# Nanobody mutations at the helical face of a Lacticaseibacillus HTH protein

The target was an HTH cro/C1-type domain-containing protein from Lacticaseibacillus, possibly just one domain of it.

Target sequence: MLQRAAKDVKVSIKNRLNERGMTQREIGKMLGISAQQMSRAVAGASGPRDIEIREQIYKILGMDEKEV

Starting nanobody: QVQLQESGGGLVQAGGSLRLSCAASGHTSSIISMGWFRQAPGKEREFVGAIQWRSGRTSYADSVKDRFTISRDNAKNTVYLEMNNLKPEDTAVYYCAALLVLTDSSGGKDYKMYWGQGTQVTVSS

In silico complex, binder last:
Amino acid sequence: MLQRAAKDVKVSIKNRLNERGMTQREIGKMLGISAQQMSRAVAGASGPRDIEIREQIYKILGMDEKEV
Amino acid sequence: QVQLQESGGGLVQAGGSLRLSCAASGHTSSIISMGWFRQAPGKEREFVGAIQWRSGRTSYADSVKDRFTISRDNAKNTVYLEMNNLKPEDTAVYYCAALLVLTDSSGGKDYKMYWGQGTQVTVSS
Repeated sequence: MLQRAAKDVKVSIKNRLNERGMTQREIGKMLGISAQQMSRAVAGASGPRDIEIREQIYKILGMDEKEV
Repeated sequence: QVQLQESGGGLVQAGGSLRLSCAASGHTSSIISMGWFRQAPGKEREFVGAIQWRSGRTSYADSVKDRFTISRDNAKNTVYLEMNNLKPEDTAVYYCAALLVLTDSSGGKDYKMYWGQGTQVTVSS
């Protein structure tokens, strides 16, 4: 479940970005974080900061944690 | 619900200046950041600059960082873009963006991104 969810996280985020006409870079610029920090969070990295950023991304994109 | 209203666009000659404003209205809770993006015909929307609301820290695209300045008025929930030494390449529709956070009753955070309708900036040679 978590291993599959981590692999699916990137796909889910990318799909939602496309649906919303937004890019990962745009979100990162508004959050004030680096492209590297954004990339780690989108790829499903497990550090506390990565998880925090990913939760922010989910909320910006209107994704529920249960849906990913 | 939040609305963003840009103003200040128009036609200006190369080397000139314009100041854009974007006011956030409606149920604004806490602004995390506001910023500017632009889109020229046939090109993808690109980042211009943003300001983190609490700290005042700014960031800019490399193409504008020596010529454009972002500032804010916290009391009016308004971000400004001062554009100097404008070039024909700066011609685009400029969009305001805002990132807000809502804290629910359980202490959870909800983040929302808002976009304005855009204002045209045209720089003639």

The site comprised the target's helical residues E26, I27, K29, M30, L31, Q56, K59 and I60, plus loop residues G21, M22 and G32. Numbering is sequential along each chain, without an antibody scheme. All complexes and binding effects were computed, not measured. Each variant was compared with the parent sequence, the best design up to that point.

## CDR3 and the target's hydrophobic patch

L99->I + M113->F, both in CDR3, left predicted affinity about the same. I99 lay against target M30, L31 and I60, as leucine had. F113 kept methionine's contacts with target M22, M30 and I60 but lost I27. Both swaps preserved hydrophobic character, which may explain the tolerance. The parent stayed.

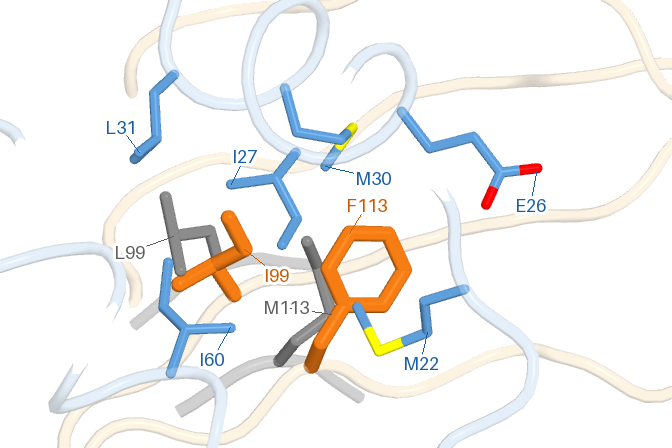
L99->I and M113->F near target M22, M30, L31 and I60, with old side chains gray, new ones orange and target residues blue. The close-ups each come from a single predicted structure, whose polar contacts are dashed; some don't hold up in repeat predictions, and the text doesn't count them.

A97->V + D110->E, also in CDR3, was predicted to bind far more weakly. Valine still met target M30, though its branching may have crowded it. E110 lost aspartate's faint contact with target K59, and binder K109 lost its backbone hydrogen bond to that lysine. Either mutation could have been responsible.

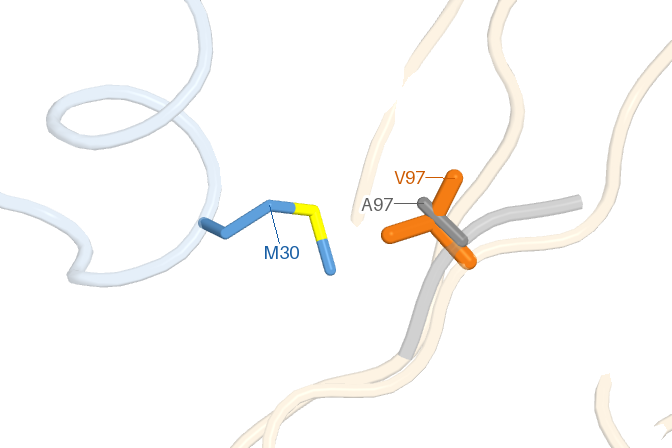
A97->V beside target M30.

L99->I + Y111->E ranked higher and became the parent sequence. I99 again preserved leucine's contacts. At CDR3 position 111, tyrosine had rested against target Q56 and K59; glutamate stayed against K59 and hydrogen-bonded to Q56. That polar pairing may have offset hydrogen bonds lost from binder R57 and K109, but its contribution was not isolated.

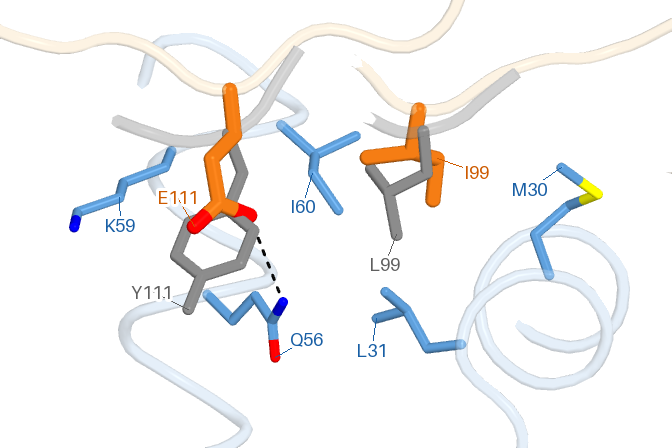
L99->I and Y111->E with target M30, L31, Q56, K59 and I60.

## CDR1 and CDR3 around target M30

S33->N + M113->H was predicted to be very damaging, and no reliable binding arrangement emerged. In CDR1, S33 had touched target M30 and hydrogen-bonded to its backbone, while M113 had contacted target M22 and M30. A longer residue at the first position or a more polar one at the second could have spoiled the fit.

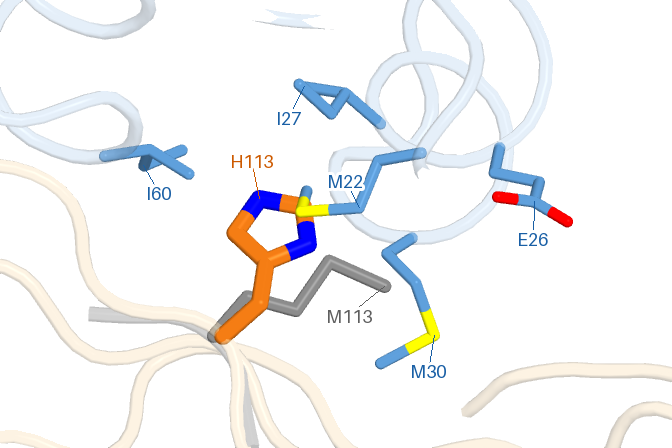
M113->H near target M22, I27, M30 and I60, with the variant laid onto the parent's pose.

With I32->L + M113->F, predicted affinity increased, and both mutations were carried forward. CDR1 position 32 remained peripheral, with leucine only grazing target Q56. Whereas methionine in this parent reached target M22 and M30, phenylalanine also covered I27 and I60, although binder I99 lost I60. The ring plausibly filled the patch better, but the same mutation had been part of a neutral pair earlier, so context seemed to matter.

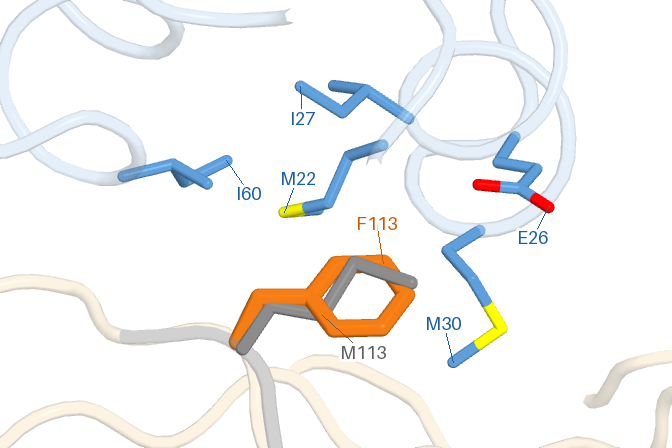
M113->F against target M22, I27, M30 and I60.

E111->Y + F113->M ranked lower. Tyrosine retained contact with target Q56 and K59 but lacked glutamate's hydrogen bond, and methionine gave up target I27 and M30. Either the lost polar bond or the thinner hydrophobic coverage could have explained the drop.

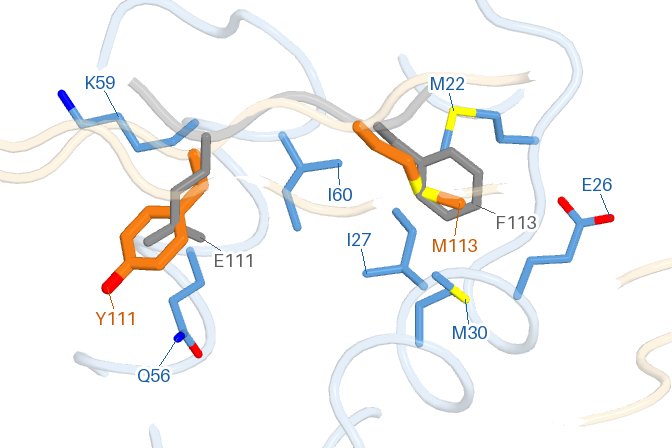
E111->Y and F113->M with target I27, M30, Q56 and K59.

Predicted affinity fell sharply with G35->N + A97->P, which could not be placed reliably on the target. G35, at the end of CDR1, had skimmed target M30, and A97 had sat against it. Asparagine may have been too bulky there, and proline may have distorted the strand leading into CDR3.

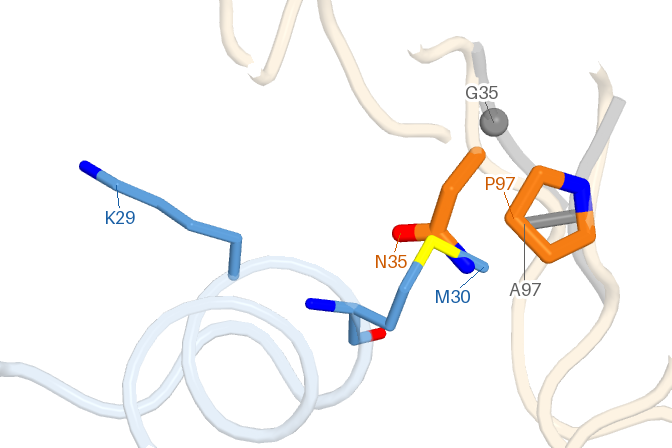
G35->N and A97->P near target K29 and M30, with the variant laid onto the parent's pose.

## The rim beside target K59 and G32

L102->Y + E111->Y was predicted to bind more tightly and became the parent sequence. Neither leucine nor tyrosine at CDR3 position 102 touched the target consistently. Y111 lay along target Q56 and K59, without glutamate's hydrogen bond. The contacts did not explain the gain, but that bond was evidently dispensable, which pointed toward F113->M as the liability in the earlier reversion.

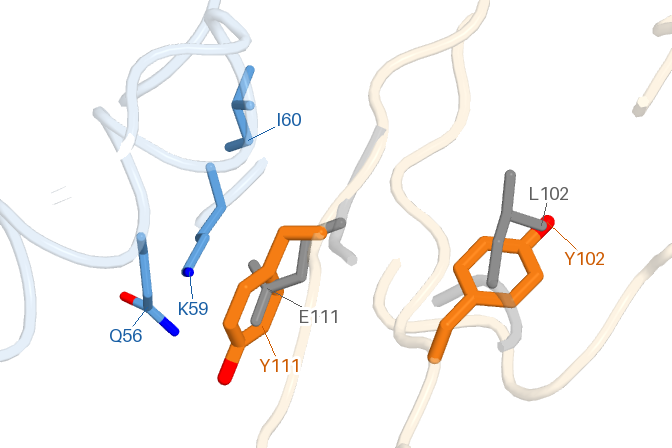
L102->Y and E111->Y, shown with target Q56, K59 and I60.

R57->Y + D110->G was expected to hurt. In CDR2, tyrosine lost arginine's slight contact with target G32. G110 still brushed target K59, and binder K109 regained its backbone hydrogen bond there. Removing a negative charge near the lysine, or loosening CDR3, may have outweighed that bond.

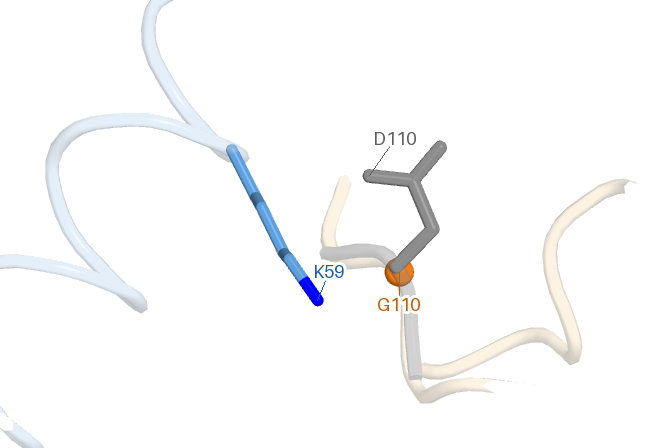
D110->G beside target K59.

## Positions 33, 110 and 113 and their neighbours

S33->P + F113->A ranked far lower. Proline touched target M30 and L31 but lacked serine's hydrogen bond to the M30 backbone. Alanine reached only target M22, leaving the M30 and I60 contacts of phenylalanine behind. New contacts from binder A50 and I99 apparently could not compensate.

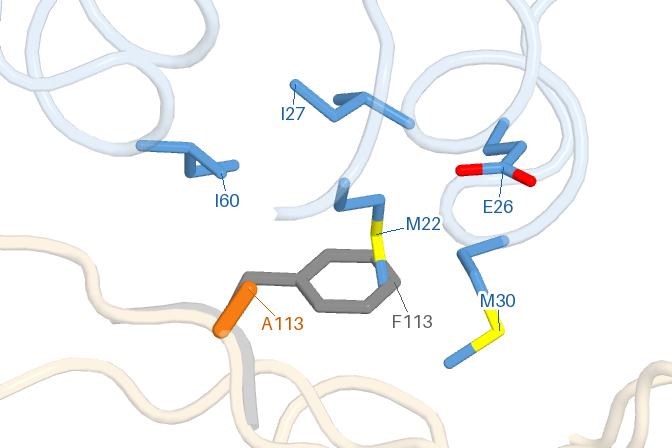
F113->A facing target M22, M30 and I60.

D110->E + F113->S was predicted to be strongly damaging. E110 had no lasting contact with target K59, and serine retained only target M22. A small polar side chain probably left the hydrophobic patch poorly covered, despite added contacts from binder L32, A50 and Q52.

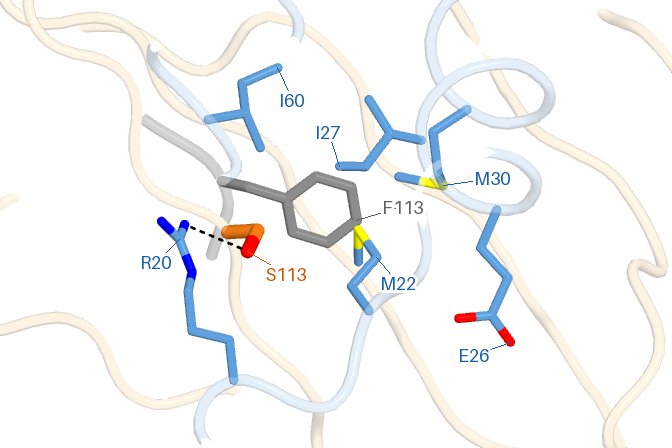
F113->S facing target M22, M30 and I60.

For R57->Q + D110->E, predicted affinity decreased. The light contacts with target G32 and K59, respectively, both disappeared, while binder K109 recovered its backbone hydrogen bond to K59. Since glutamate preserved the charge, side-chain length at 110 or the loss of binder R57 may have mattered, though such faint contacts explained little.

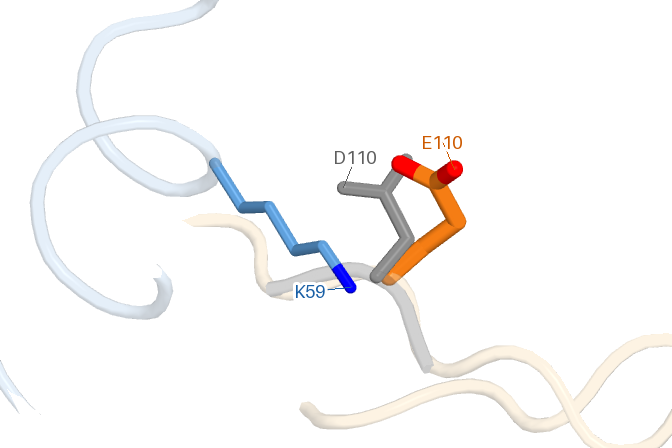
D110->E beside target K59.

S33->M + I99->W was expected to hurt badly, and no dependable pose was found. Serine had bonded to the target M30 backbone, and isoleucine had nestled against target M30 and L31. Both replacements were much larger and may have overfilled the space around M30.

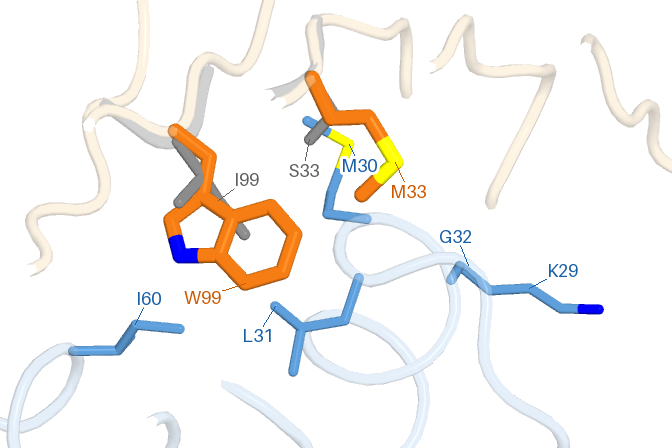
S33->M and I99->W near target M30 and L31, with the variant laid onto the parent's pose.

D110->E + Y111->F was predicted to bind much more weakly. E110 again lost touch with target K59. Phenylalanine, lacking tyrosine's hydroxyl, kept K59 but exchanged target Q56 for I60. A polar tip may suit the Q56 edge, although every variant containing D110->E had ranked lower, so the cause remained uncertain.

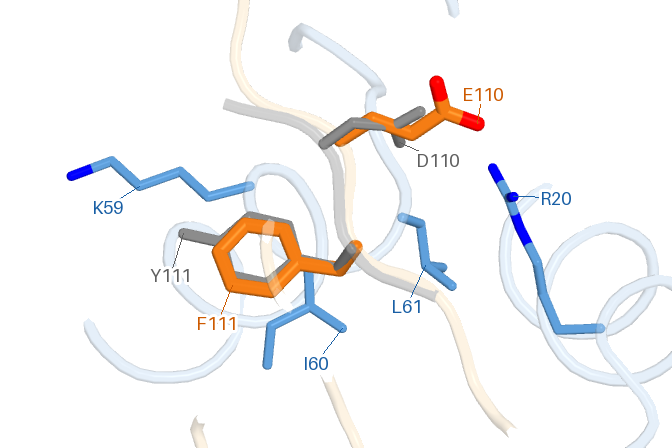
D110->E and Y111->F near target K59 and I60, with the old binder laid onto the new pose.

A large predicted loss of affinity followed S33->P + F113->L. Proline again lacked the hydrogen bond to target M30. Leucine, although hydrophobic, reached only target M22, and framework W115 lost its contact with target E26. Hydrophobicity without the ring's reach may have been insufficient.

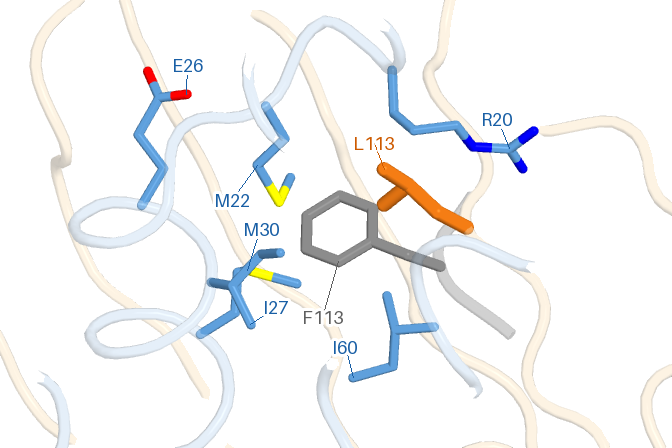
F113->L near target M22, E26, M30 and I60.

S33->M + D110->W ranked much lower, leaving the binder's placement uncertain. Methionine removed the hydroxyl suited to bonding with the target M30 backbone, and tryptophan replaced a small acid near target K59 with a bulky ring. Both variants carrying M33 lacked a reliable pose, suggesting limited room there.

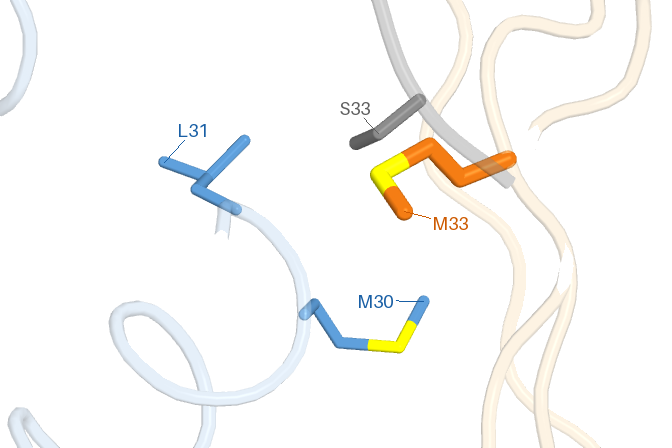
S33->M beside target M30 and L31.

D110->N + F113->L was predicted to be highly damaging. Asparagine kept the faint contact with target K59 but carried no charge. Leucine touched target M22 and I60 yet missed M30, and binder W115 again lost target E26. This drop occurred with S33 intact, strengthening the case against leucine without isolating it.

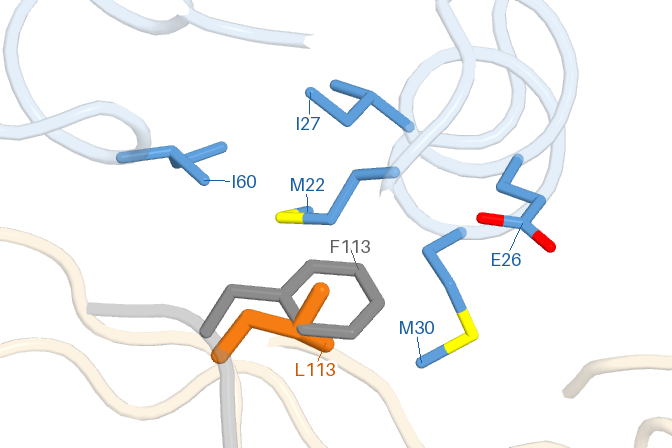
D110->N's companion mutation, F113->L, near target M22, E26, M30 and I60.

S33->Y + Y111->V was predicted to bind far more weakly, and the pose shifted. Y33 touched target M30 and L31, but the hydrogen bonds from binder positions 33 and 52 to the M30 backbone vanished, as did F113's contact with M30. V111 left target Q56 and K59 for I60 and a backbone hydrogen bond with target R20, which also formed a salt bridge with binder D110. These new interactions apparently could not replace the original fit.

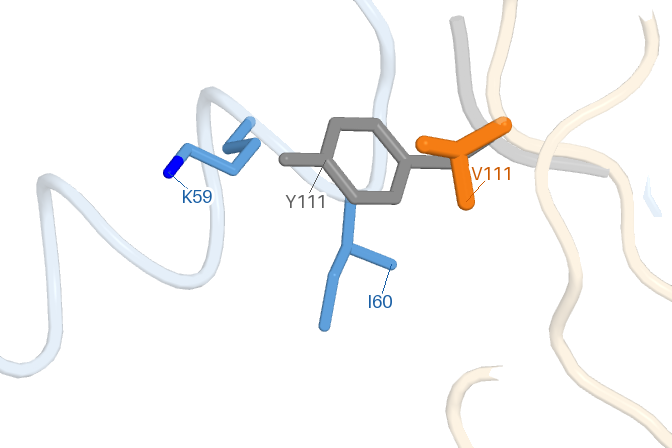
Y111->V near target K59 and I60, with the old binder laid onto the new pose.

## What this target wants from a binder

The best design carried I32->L + L99->I + L102->Y + M113->F, with position 111 restored to tyrosine. It ranked far above the start and had a confidently predicted interface.

Best sequence: QVQLQESGGGLVQAGGSLRLSCAASGHTSSILSMGWFRQAPGKEREFVGAIQWRSGRTSYADSVKDRFTISRDNAKNTVYLEMNNLKPEDTAVYYCAAILVYTDSSGGKDYKFYWGQGTQVTVSS

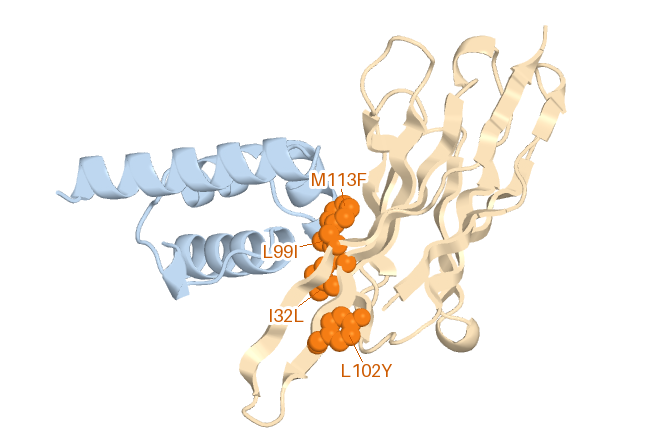
The whole final complex, with the target pale blue, the binder pale orange and side chains that differ from the start as orange spheres.

The predictions favored a snug enclosure of target M30. On the binder, that meant small residues at G35 and A97, an aliphatic side chain at 99, and phenylalanine at 113 spanning target M22, M30 and I60. Binder S33 and Q52 supplied hydrogen bonds to the M30 backbone.

The framework also carried the interface, although these positions were never varied. Binder F37 met target E26 and M30, F47 met K29, and W115 met E26. Binder R45 formed a salt bridge with target E26 and a hydrogen bond to the G21 backbone.

At the rim, the predictions favored tyrosine or glutamate at binder position 111, alongside target Q56 and K59, and keeping D110 and R57 despite their faint contacts. They argued against replacing S33, adding bulk around target M30, or putting smaller or polar residues at 113. Because every variant changed two positions, these preferences remained inferences from paired mutations.